# Designing a Minibinder Against an Actinomycete SET Domain-Containing Protein

The target is a SET domain-containing protein from Actinomycetes.

Target sequence: MRRRYAACAGFAGRRAYPAAMAIERQPSTIAGRGWFTTGGLARGEAVAVDVAALNHSCDPTLAWAADGERVVAFRDVDPGEELTLDYATGSTDPEMVVRCHCETYRCRQLVTGDDWRIPQVQRRYAGHLAPVVQRAVDATA

Starting binder sequence: MKNSKGLSLEEILQIWKQMLQASKDEELIKKLHKEIKKKGAGEIRSYEEAKFSLEVIIELIEESEEAKSDKAIMEGYEILKEVLKKLEQ

Here is the predicted structure of the unmutated complex.
Amino acid sequence: MRRRYAACAGFAGRRAYPAAMAIERQPSTIAGRGWFTTGGLARGEAVAVDVAALNHSCDPTLAWAADGERVVAFRDVDPGEELTLDYATGSTDPEMVVRCHCETYRCRQLVTGDDWRIPQVQRRYAGHLAPVVQRAVDATA
Amino acid sequence: MKNSKGLSLEEILQIWKQMLQASKDEELIKKLHKEIKKKGAGEIRSYEEAKFSLEVIIELIEESEEAKSDKAIMEGYEILKEVLKKLEQ
Repeated sequence: MRRRYAACAGFAGRRAYPAAMAIERQPSTIAGRGWFTTGGLARGEAVAVDVAALNHSCDPTLAWAADGERVVAFRDVDPGEELTLDYATGSTDPEMVVRCHCETYRCRQLVTGDDWRIPQVQRRYAGHLAPVVQRAVDATA
Repeated sequence: MKNSKGLSLEEILQIWKQMLQASKDEELIKKLHKEIKKKGAGEIRSYEEAKFSLEVIIELIEESEEAKSDKAIMEGYEILKEVLKKLEQ
């Protein structure tokens, strides 16, 4: 398995990989199309991807890095898995609403911009919240 | 449009997800989730599905000494019973 790292540039930013096809855009079983890893990822490995194009999962493969700018593999990710993010880690907008069908025991079915208030979400994603979400958590602690 | 005694489907979903996320005992939650799915429940997309899912989880908790010993599960259990009463008419 070969991986090429590129520096991520914040929430909306991304960097193109060199010519190797480390990630691919494919039809998604979650919604529409998604990004998929071709070679897999080790936990903590930074991923250069358009974060706005990631589908939601309540059991995601990616999470925010501690710097709040990059996304990293949240666990070891097998080749061919979809790259996903828990939208509750990146938004506090109460108008954000997504239905989730990930079918894991973590599935919240209706995911909203208030989900960061849920203790298990805060606990699971400690150190992995986007700055806007981390600030909201800190302000209510 | 009428809901069962003033609860919307979205409110029921919020209660459902918060109950399942309250316990620190992740292995117990995994077991409950597995049993819920085995019974064909857990999806809440209609009031009929909500009622069925509530009936299933309430019975599973009542049949499990492990679940009955978890304070967070039992607190959620009482809330779910009240929701079920409202859905029954």

Every structure here was modelled, and every verdict on binding comes from a computed score of the interface; nothing was measured at the bench.

## Ala22Lys / Ser23Asn / Glu26Asp / Ile44Ala

This variant changed four binder positions: Ala22 at the end of helix 1, Ser23 in the loop after it, Glu26 in helix 2, and Ile44 in a later loop. By the model it was less likely to bind than the starting design, which remained the running best. Neither version gave a complex that could be trusted, so contacts cannot explain the drop, and the four edits cannot be told apart.

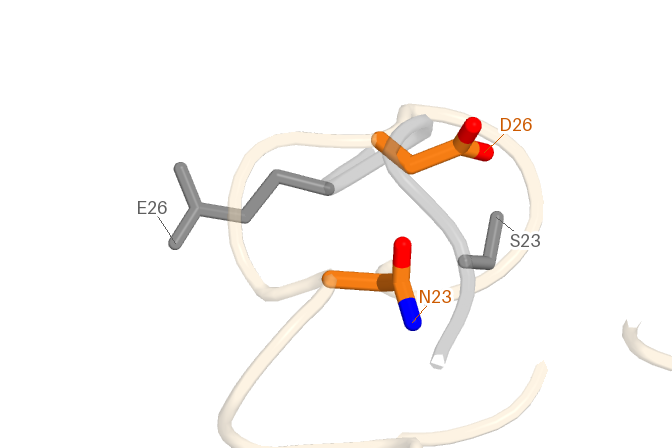
Close-up of Glu26Asp and Ser23Asn, with old side chains gray, new ones orange and target residues in blue where present, though none lies close enough to be drawn; the old binder is laid onto the new pose. These views use one predicted model apiece and draw its polar contacts as dashes; the description keeps to bonds found in a majority of the models.

## Gln21Arg / Lys30Arg / Gly42Gln / Glu43Lys

Here the edits fell on Gln21 in helix 1, Lys30 in helix 2, and the loop residues Gly42 and Glu43. Together they made the binder more positively charged. The variant ranked lower than the running best, and none of its edits was kept. The model was again unsure how either binder sits on the target, so the cause stays open.

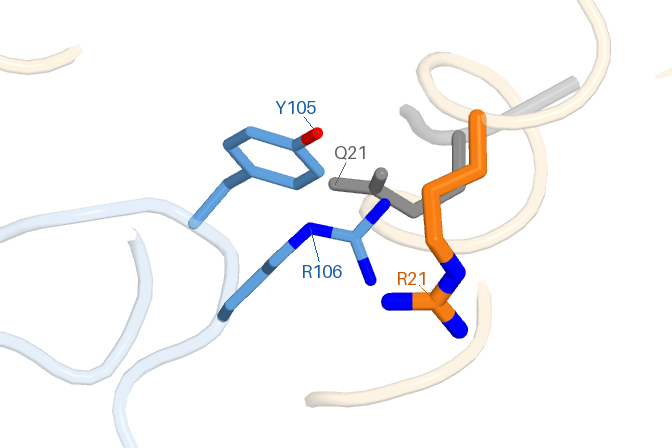
Close-up of Gln21Arg near target residues Tyr105 and Arg106, with the old binder laid onto the new pose.

## Ala22Gln

A single edit replaced the small Ala22 of helix 1 with a longer, polar glutamine. It ranked lower, and alanine stayed. Because this edit was made alone, the loss belongs to position 22, but without a reliable pose on either side the contacts offer no reason for it.

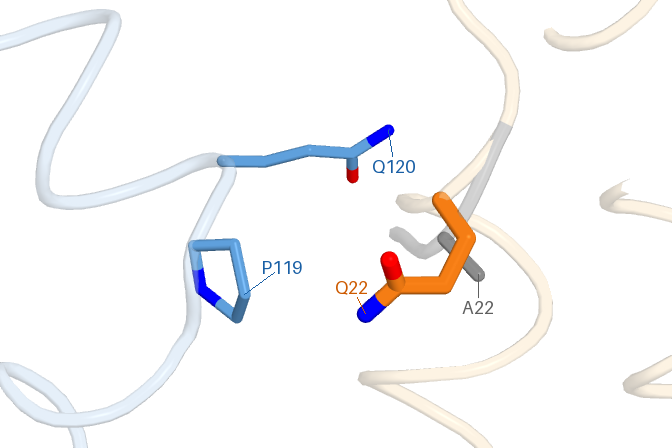
Close-up of Ala22Gln near target residues Pro119 and Gln120.

## Gln21Phe

This edit returned to position 21 in helix 1, exchanging a polar side chain for an aromatic one. The variant was more likely to bind, by the model, and became the running best with Phe21 in place. No dependable contacts were known for Gln21. Phe21 was modelled against the target's Tyr105, Arg106, Arg108 and Gln120, with a hydrogen bond between its backbone and that of Gln120. A plausible inference is that a large nonpolar ring covers this mixed patch better than glutamine does.

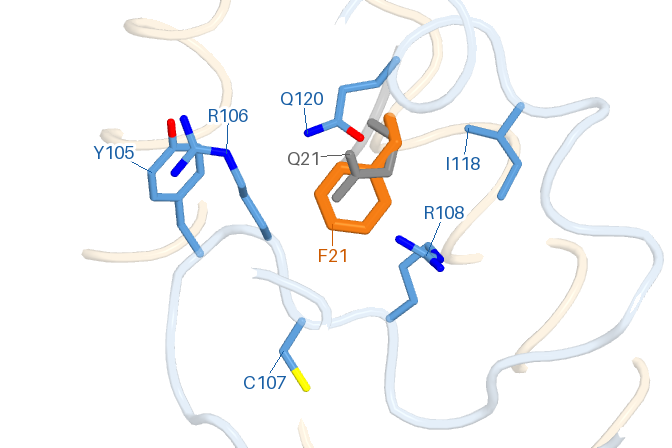
Close-up of Gln21Phe with target residues Tyr105, Arg106, Cys107, Arg108, Ile118 and Gln120.

## Trp16Tyr

The next edit traded one aromatic residue for another at position 16 of helix 1. The variant ranked far lower, so Trp16 was retained. In the running best, Trp16 only grazed the target's Gln109; with Tyr16, the model no longer settled on a credible complex. So slight a contact does not account for so large a drop, and the reason is unclear.

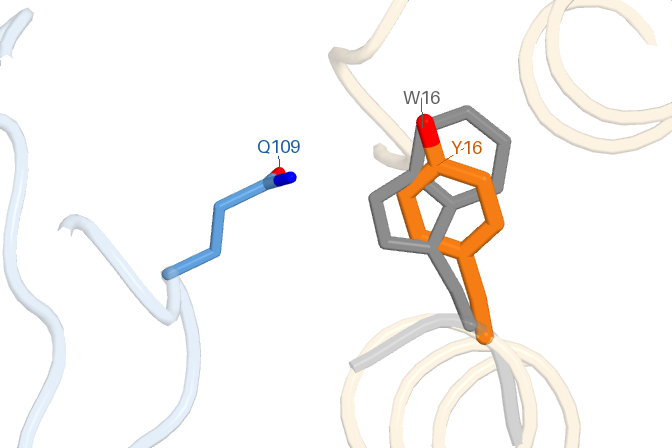
Close-up of Trp16Tyr near target residue Gln109.

## Lys17Gln / Ser23Val / Glu26Arg / Lys30Leu

Four positions changed together: Lys17 in helix 1, Ser23 in the loop, and Glu26 and Lys30 in helix 2. The variant was far less likely to bind, by the model, and the running best stood. There, Lys17 lay against the target's Arg108 and Ile118, hydrogen-bonded to the backbone of Leu110 and formed a salt bridge with Asp115. Ser23 offered a backbone hydrogen bond to Arg123, Lys30 lay against Tyr105, and Glu26 had only marginal contact. No reliable pose survived the edits. Loss of the positive charge facing Asp115 may have contributed, but the edits were not separated.

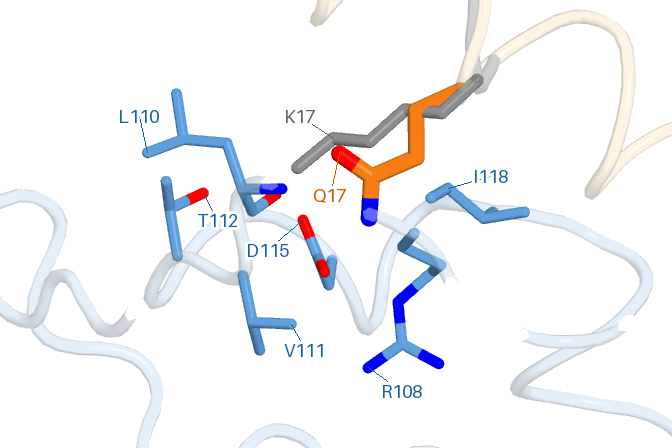
Close-up of Lys17Gln with target residues Arg108, Leu110, Val111, Thr112, Asp115 and Ile118, the variant laid onto the earlier design's pose.

## Ile29His

This edit replaced a greasy isoleucine in helix 2 with histidine, which is aromatic and polar. The variant ranked far higher and became the running best, now carrying Phe21 and His29. Ile29 had only rested against the target's Tyr105. His29 kept that contact and added side-chain hydrogen bonds to the Tyr105 backbone and to Gln120. These polar contacts, which isoleucine cannot make, are a likely reason for the gain. There was some trading elsewhere: Leu20 gained a backbone hydrogen bond to Gln120, while Phe21 lost its own.

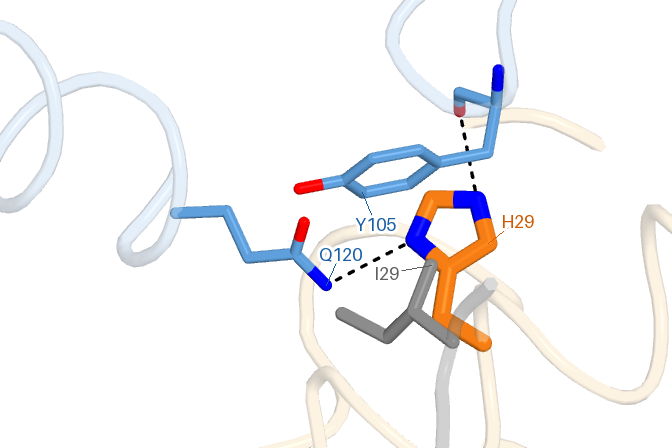
Close-up of Ile29His with target residues Tyr105 and Gln120.

## Glu43Arg

At loop position 43, a negative side chain became a positive one. The variant ranked level with the running best, and the edit was not carried forward. Glu43 had touched and hydrogen-bonded to the target's His101, but sat near Glu103, which has the same charge. Arg43 removed that clash of charges yet made only faint contact with Glu103 and Gln109. The binder's His33 and Lys37 also lost hydrogen bonds to the target's backbone. Relief and loss may simply have balanced.

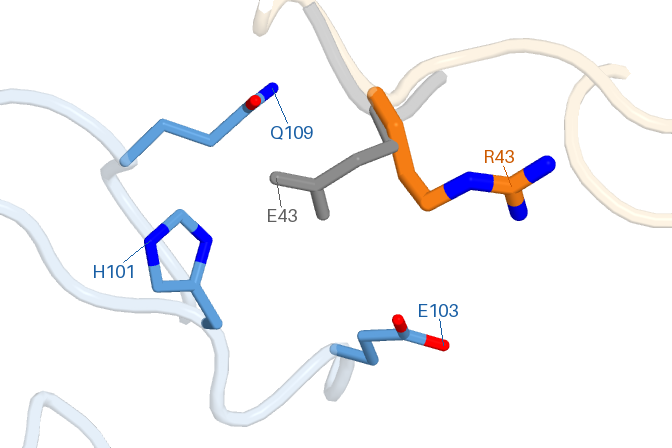
Close-up of Glu43Arg with target residues His101, Glu103 and Gln109.

## Leu13Ile / Lys17Ile / Glu26Ala / Lys30Arg

This variant altered Leu13 and Lys17 in helix 1, and Glu26 and Lys30 in helix 2. It ranked far lower, and all four original residues stayed. In the running best, Leu13 lay against the target's Gln109 and Leu110, Lys17 paired with Asp115, Glu26 hydrogen-bonded to Tyr105, and Lys30 touched Tyr105. None of these contacts could be placed reliably afterwards. Isoleucine cannot replace the charge of Lys17, which may be part of the loss, though the share of each edit is unknown.

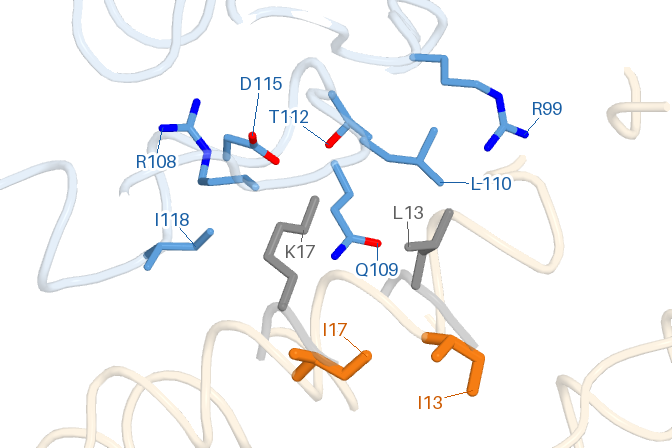
Close-up of Lys17Ile and Leu13Ile with target residues Arg99, Arg108, Gln109, Leu110, Thr112, Asp115 and Ile118.

## Ile44Tyr

The single edit at loop position 44 put a large aromatic residue in place of isoleucine. The variant was far less likely to bind, by the model, so Ile44 remained. Its backbone had hydrogen-bonded to the target's Gln109. Tyr44 instead made a backbone hydrogen bond to Arg99 and laid its side chain on Gln109. Meanwhile Gly42 lost a backbone hydrogen bond to Gln109, and His33 and Lys37 lost theirs to the target's backbone. The added bulk probably disturbed the neighboring contacts.

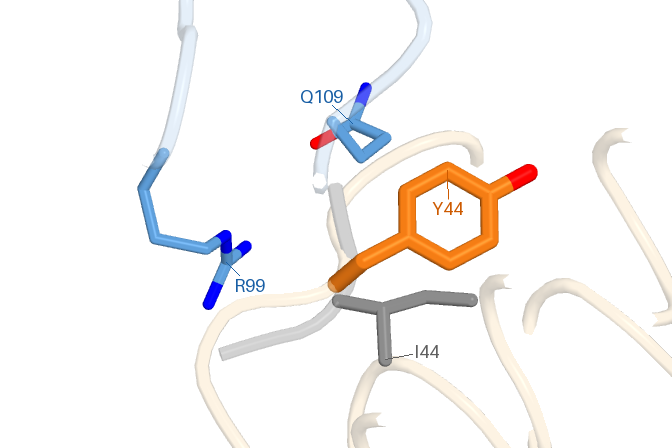
Close-up of Ile44Tyr with target residues Arg99 and Gln109.

## Gly42Phe

Loop position 42 went from glycine, with no side chain, to bulky phenylalanine. The variant ranked lower, and glycine was kept. Phe42 preserved the backbone hydrogen bond to the target's Gln109 and added contact with Cys107 and Gln109. Against that, Leu20 lost its backbone hydrogen bond to Gln120, Arg45 lost contact with His101, and Gln14 exchanged its contact with Leu110 for a hydrogen bond to Thr112. More local contact did not mean a better interface, perhaps because the new ring's size cost contacts elsewhere.

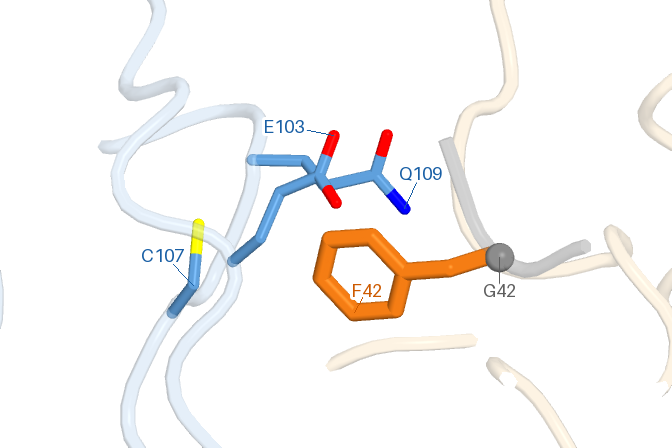
Close-up of Gly42Phe with target residues Glu103, Cys107 and Gln109.

## Phe21Trp

This edit enlarged the aromatic side chain at position 21 of helix 1. The variant ranked lower than the running best, and Phe21 stayed. Phe21 had touched the target's Arg106, Cys107, Arg108, Ile118 and Gln120; Trp21 reached all of these except Cys107. The wider cost was His29 losing both its contact with Tyr105 and its hydrogen bond to that residue's backbone. Tryptophan may be slightly too large for this spot.

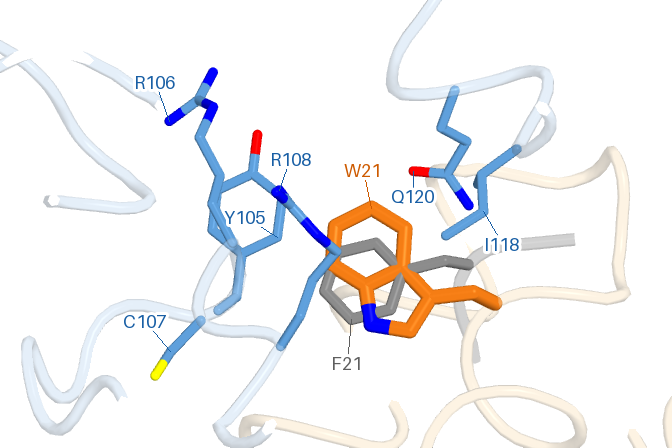
Close-up of Phe21Trp with target residues Tyr105, Arg106, Cys107, Arg108, Ile118 and Gln120.

## Leu13Phe

At position 13 in helix 1, leucine gave way to a larger, aromatic phenylalanine. The model ranked this variant far lower, and Leu13 was retained. Phe13 kept contact with the target's Gln109 and Leu110 and added Arg108. However, Glu10 and Gln14 lost their contacts with Leu110, and Lys17 lost its close contact with Asp115. The extra bulk may have pushed neighboring parts of the helix out of place.

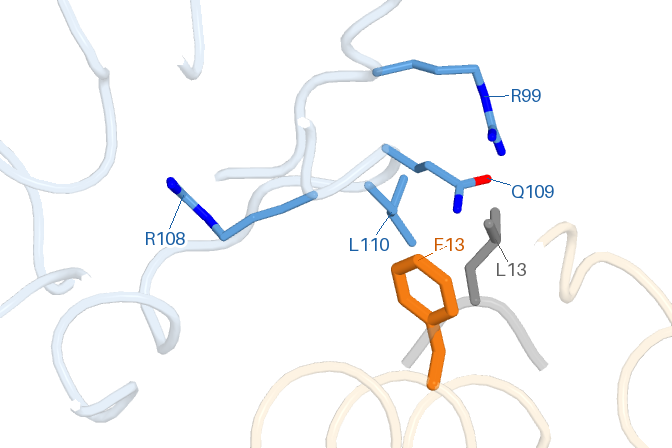
Close-up of Leu13Phe with target residues Arg99, Arg108, Gln109 and Leu110.

## Leu13Pro / Gln14Arg / Ser23Asn / His29Asn

This variant changed Leu13 and Gln14 in helix 1, Ser23 in the loop, and His29 in helix 2. It was far less likely to bind, by the model, and nothing was carried forward. Leu13 and Gln14 had both touched the target's Leu110, and His29 had bonded to Tyr105 and Gln120; none of this could be placed with confidence afterwards. Proline tends to disrupt helices, a likely contributor, but the other three edits may matter too.

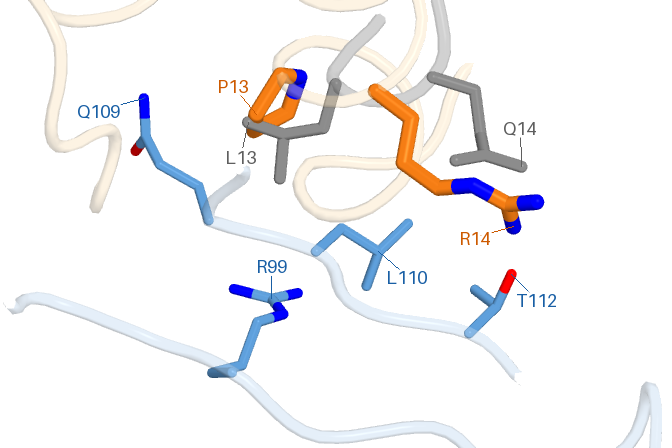
Close-up of Gln14Arg and Leu13Pro with target residues Arg99, Gln109, Leu110 and Thr112, the variant laid onto the earlier design's pose.

## Glu10Arg

Position 10, in helix 1, switched from negative to positive. The variant ranked lower, and Glu10 stayed. Glu10 had rested on the target's Leu110. Arg10 found new partners: a salt bridge with Asp114, a hydrogen bond to the backbone of Pro94, and contact with Thr112. Yet the whole binder shifted, costing Gln14 its contact with Leu110, Leu20 its backbone hydrogen bond to Gln120, and Phe21 its contact with Cys107. The new charge pairing seemingly did not repay those losses.

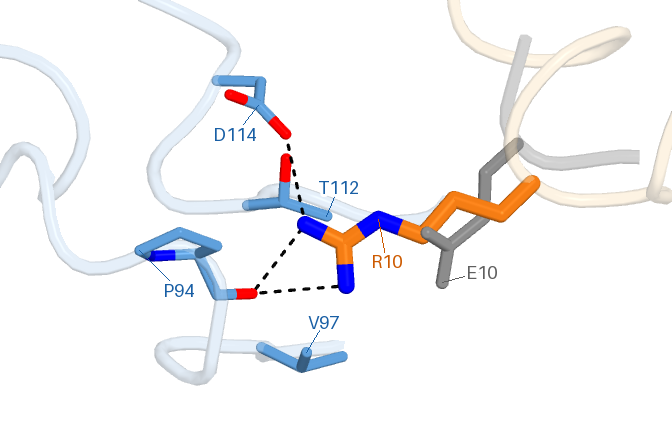
Close-up of Glu10Arg with target residues Pro94, Val97, Thr112 and Asp114, the old binder laid onto the new pose.

## Leu7Ile / Gln18Ile / His33Phe / Glu43Arg

Four edits came together: Leu7 in the first loop, Gln18 in helix 1, His33 in helix 2, and Glu43 in the later loop. The variant ranked higher and became the running best, with all four added to Phe21 and His29. Position 7 had no steady contact before or after. Ile18 gained contact with the target's Ile118. Phe33 kept contact with Thr104 and Tyr105 but gave up hydrogen bonds to the backbone of Glu103 and Tyr105. Arg43 lost Glu43's contacts with His101 and formed a salt bridge with Glu103. That opposite-charge pairing may have helped, but the gain belongs to the group.

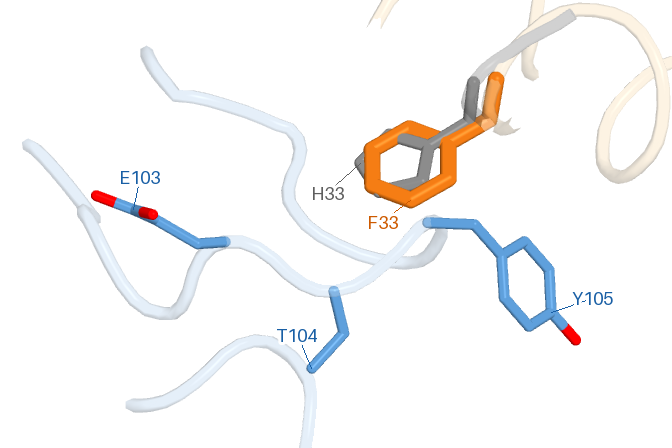
Close-up of His33Phe with target residues Glu103, Thr104 and Tyr105.

## Lys37Tyr

In helix 2, the positive Lys37 became an uncharged, aromatic tyrosine. The variant was less likely to bind, by the model, so lysine was kept. Lys37 had formed a salt bridge with the target's Glu103; Tyr37 only lay against that residue. Ile18 also lost its contact with Ile118. Losing a positive charge opposite Glu103 is a reasonable explanation.

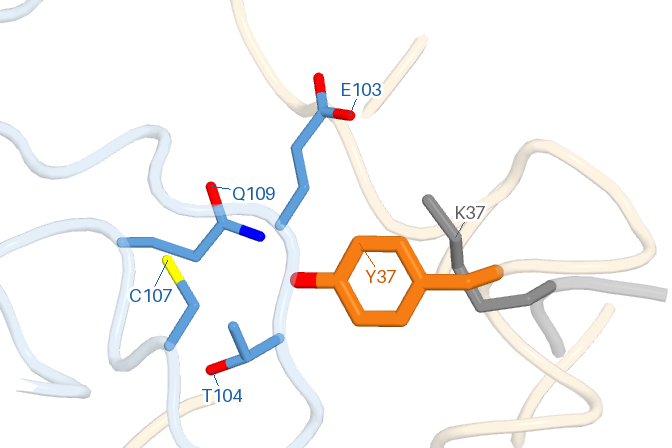
Close-up of Lys37Tyr with target residues Glu103, Thr104, Cys107 and Gln109.

## Phe21His / Ala22Met / His29Met / Lys37Gln

This variant changed Phe21 and Ala22 in helix 1, and His29 and Lys37 in helix 2. It ranked far lower, leaving the running best intact. His21 made side-chain hydrogen bonds to the target's Cys107 backbone and Gln120, Met22 touched Pro119, and Gln37 hydrogen-bonded to the Glu103 backbone. But Met29 made no steady contact, and the Lys37 salt bridge was gone. Methionine cannot replace histidine's hydrogen bonds, which may explain part of the loss; the edits were not tested apart.

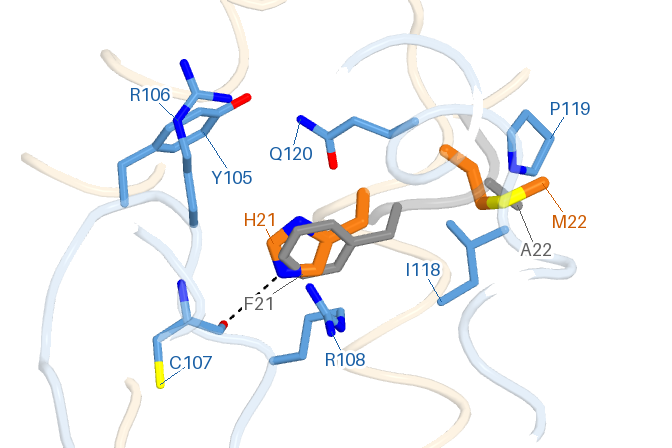
Close-up of Phe21His and Ala22Met with target residues Tyr105, Arg106, Cys107, Arg108, Ile118, Pro119 and Gln120.

## The overall best

The overall best is the running best that came through these comparisons. It carries Leu7Ile, Gln18Ile, Gln21Phe, Ile29His, His33Phe and Glu43Arg, and it ranks far higher than the starting design.

Final binder sequence: MKNSKGISLEEILQIWKIMLFASKDEELHKKLFKEIKKKGAGRIRSYEEAKFSLEVIIELIEESEEAKSDKAIMEGYEILKEVLKKLEQ

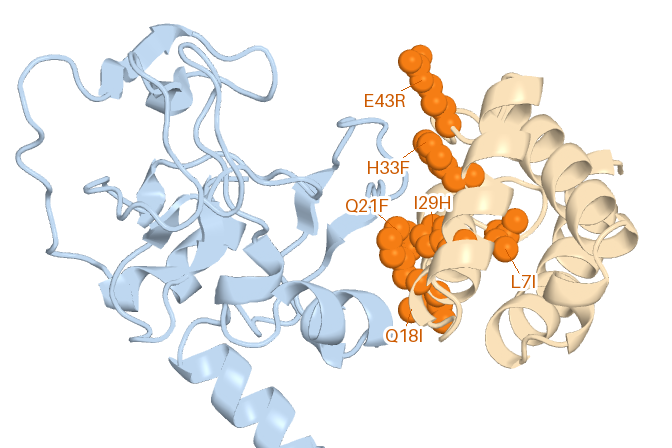
The whole final complex, with the target pale blue, the binder pale orange, and the side chains that differ from the start shown as orange spheres.

## What this target wants from a binder

The predictions favor two helices held against the target's stretch from His101 to Leu110, together with Asp115, Ile118 and Gln120. The clearest lessons come from single edits. Position 21 favors phenylalanine: glutamine and tryptophan both ranked lower. Position 29 favors histidine over isoleucine, consistent with its polar contacts to Tyr105 and Gln120.

Position 13 favors leucine, a medium-sized nonpolar residue beside Gln109 and Leu110; phenylalanine alone was far worse, while isoleucine and proline failed only in company. Position 16 favors tryptophan over tyrosine, for reasons the contacts do not show. Position 10 favors glutamate over arginine, even though arginine found a partner of opposite charge.

Charge matters near the target's acidic residues. Lysine at 37 suits Glu103 better than tyrosine does. Lysine at 17 appears to suit Asp115, though its replacements were tested only within groups. Arginine at 43 can pair with Glu103, but alone it changed nothing noticeable. The benefit of isoleucine at 18 and phenylalanine at 33 is likewise unproven individually, since they arrived with other edits.

Large aromatic residues at loop positions 42 and 44 are best avoided; glycine and isoleucine are favored there. At 22, alanine is preferred to glutamine. The broader lesson is to judge the whole interface: several edits gained contacts where they were made, yet ranked lower as contacts elsewhere were lost.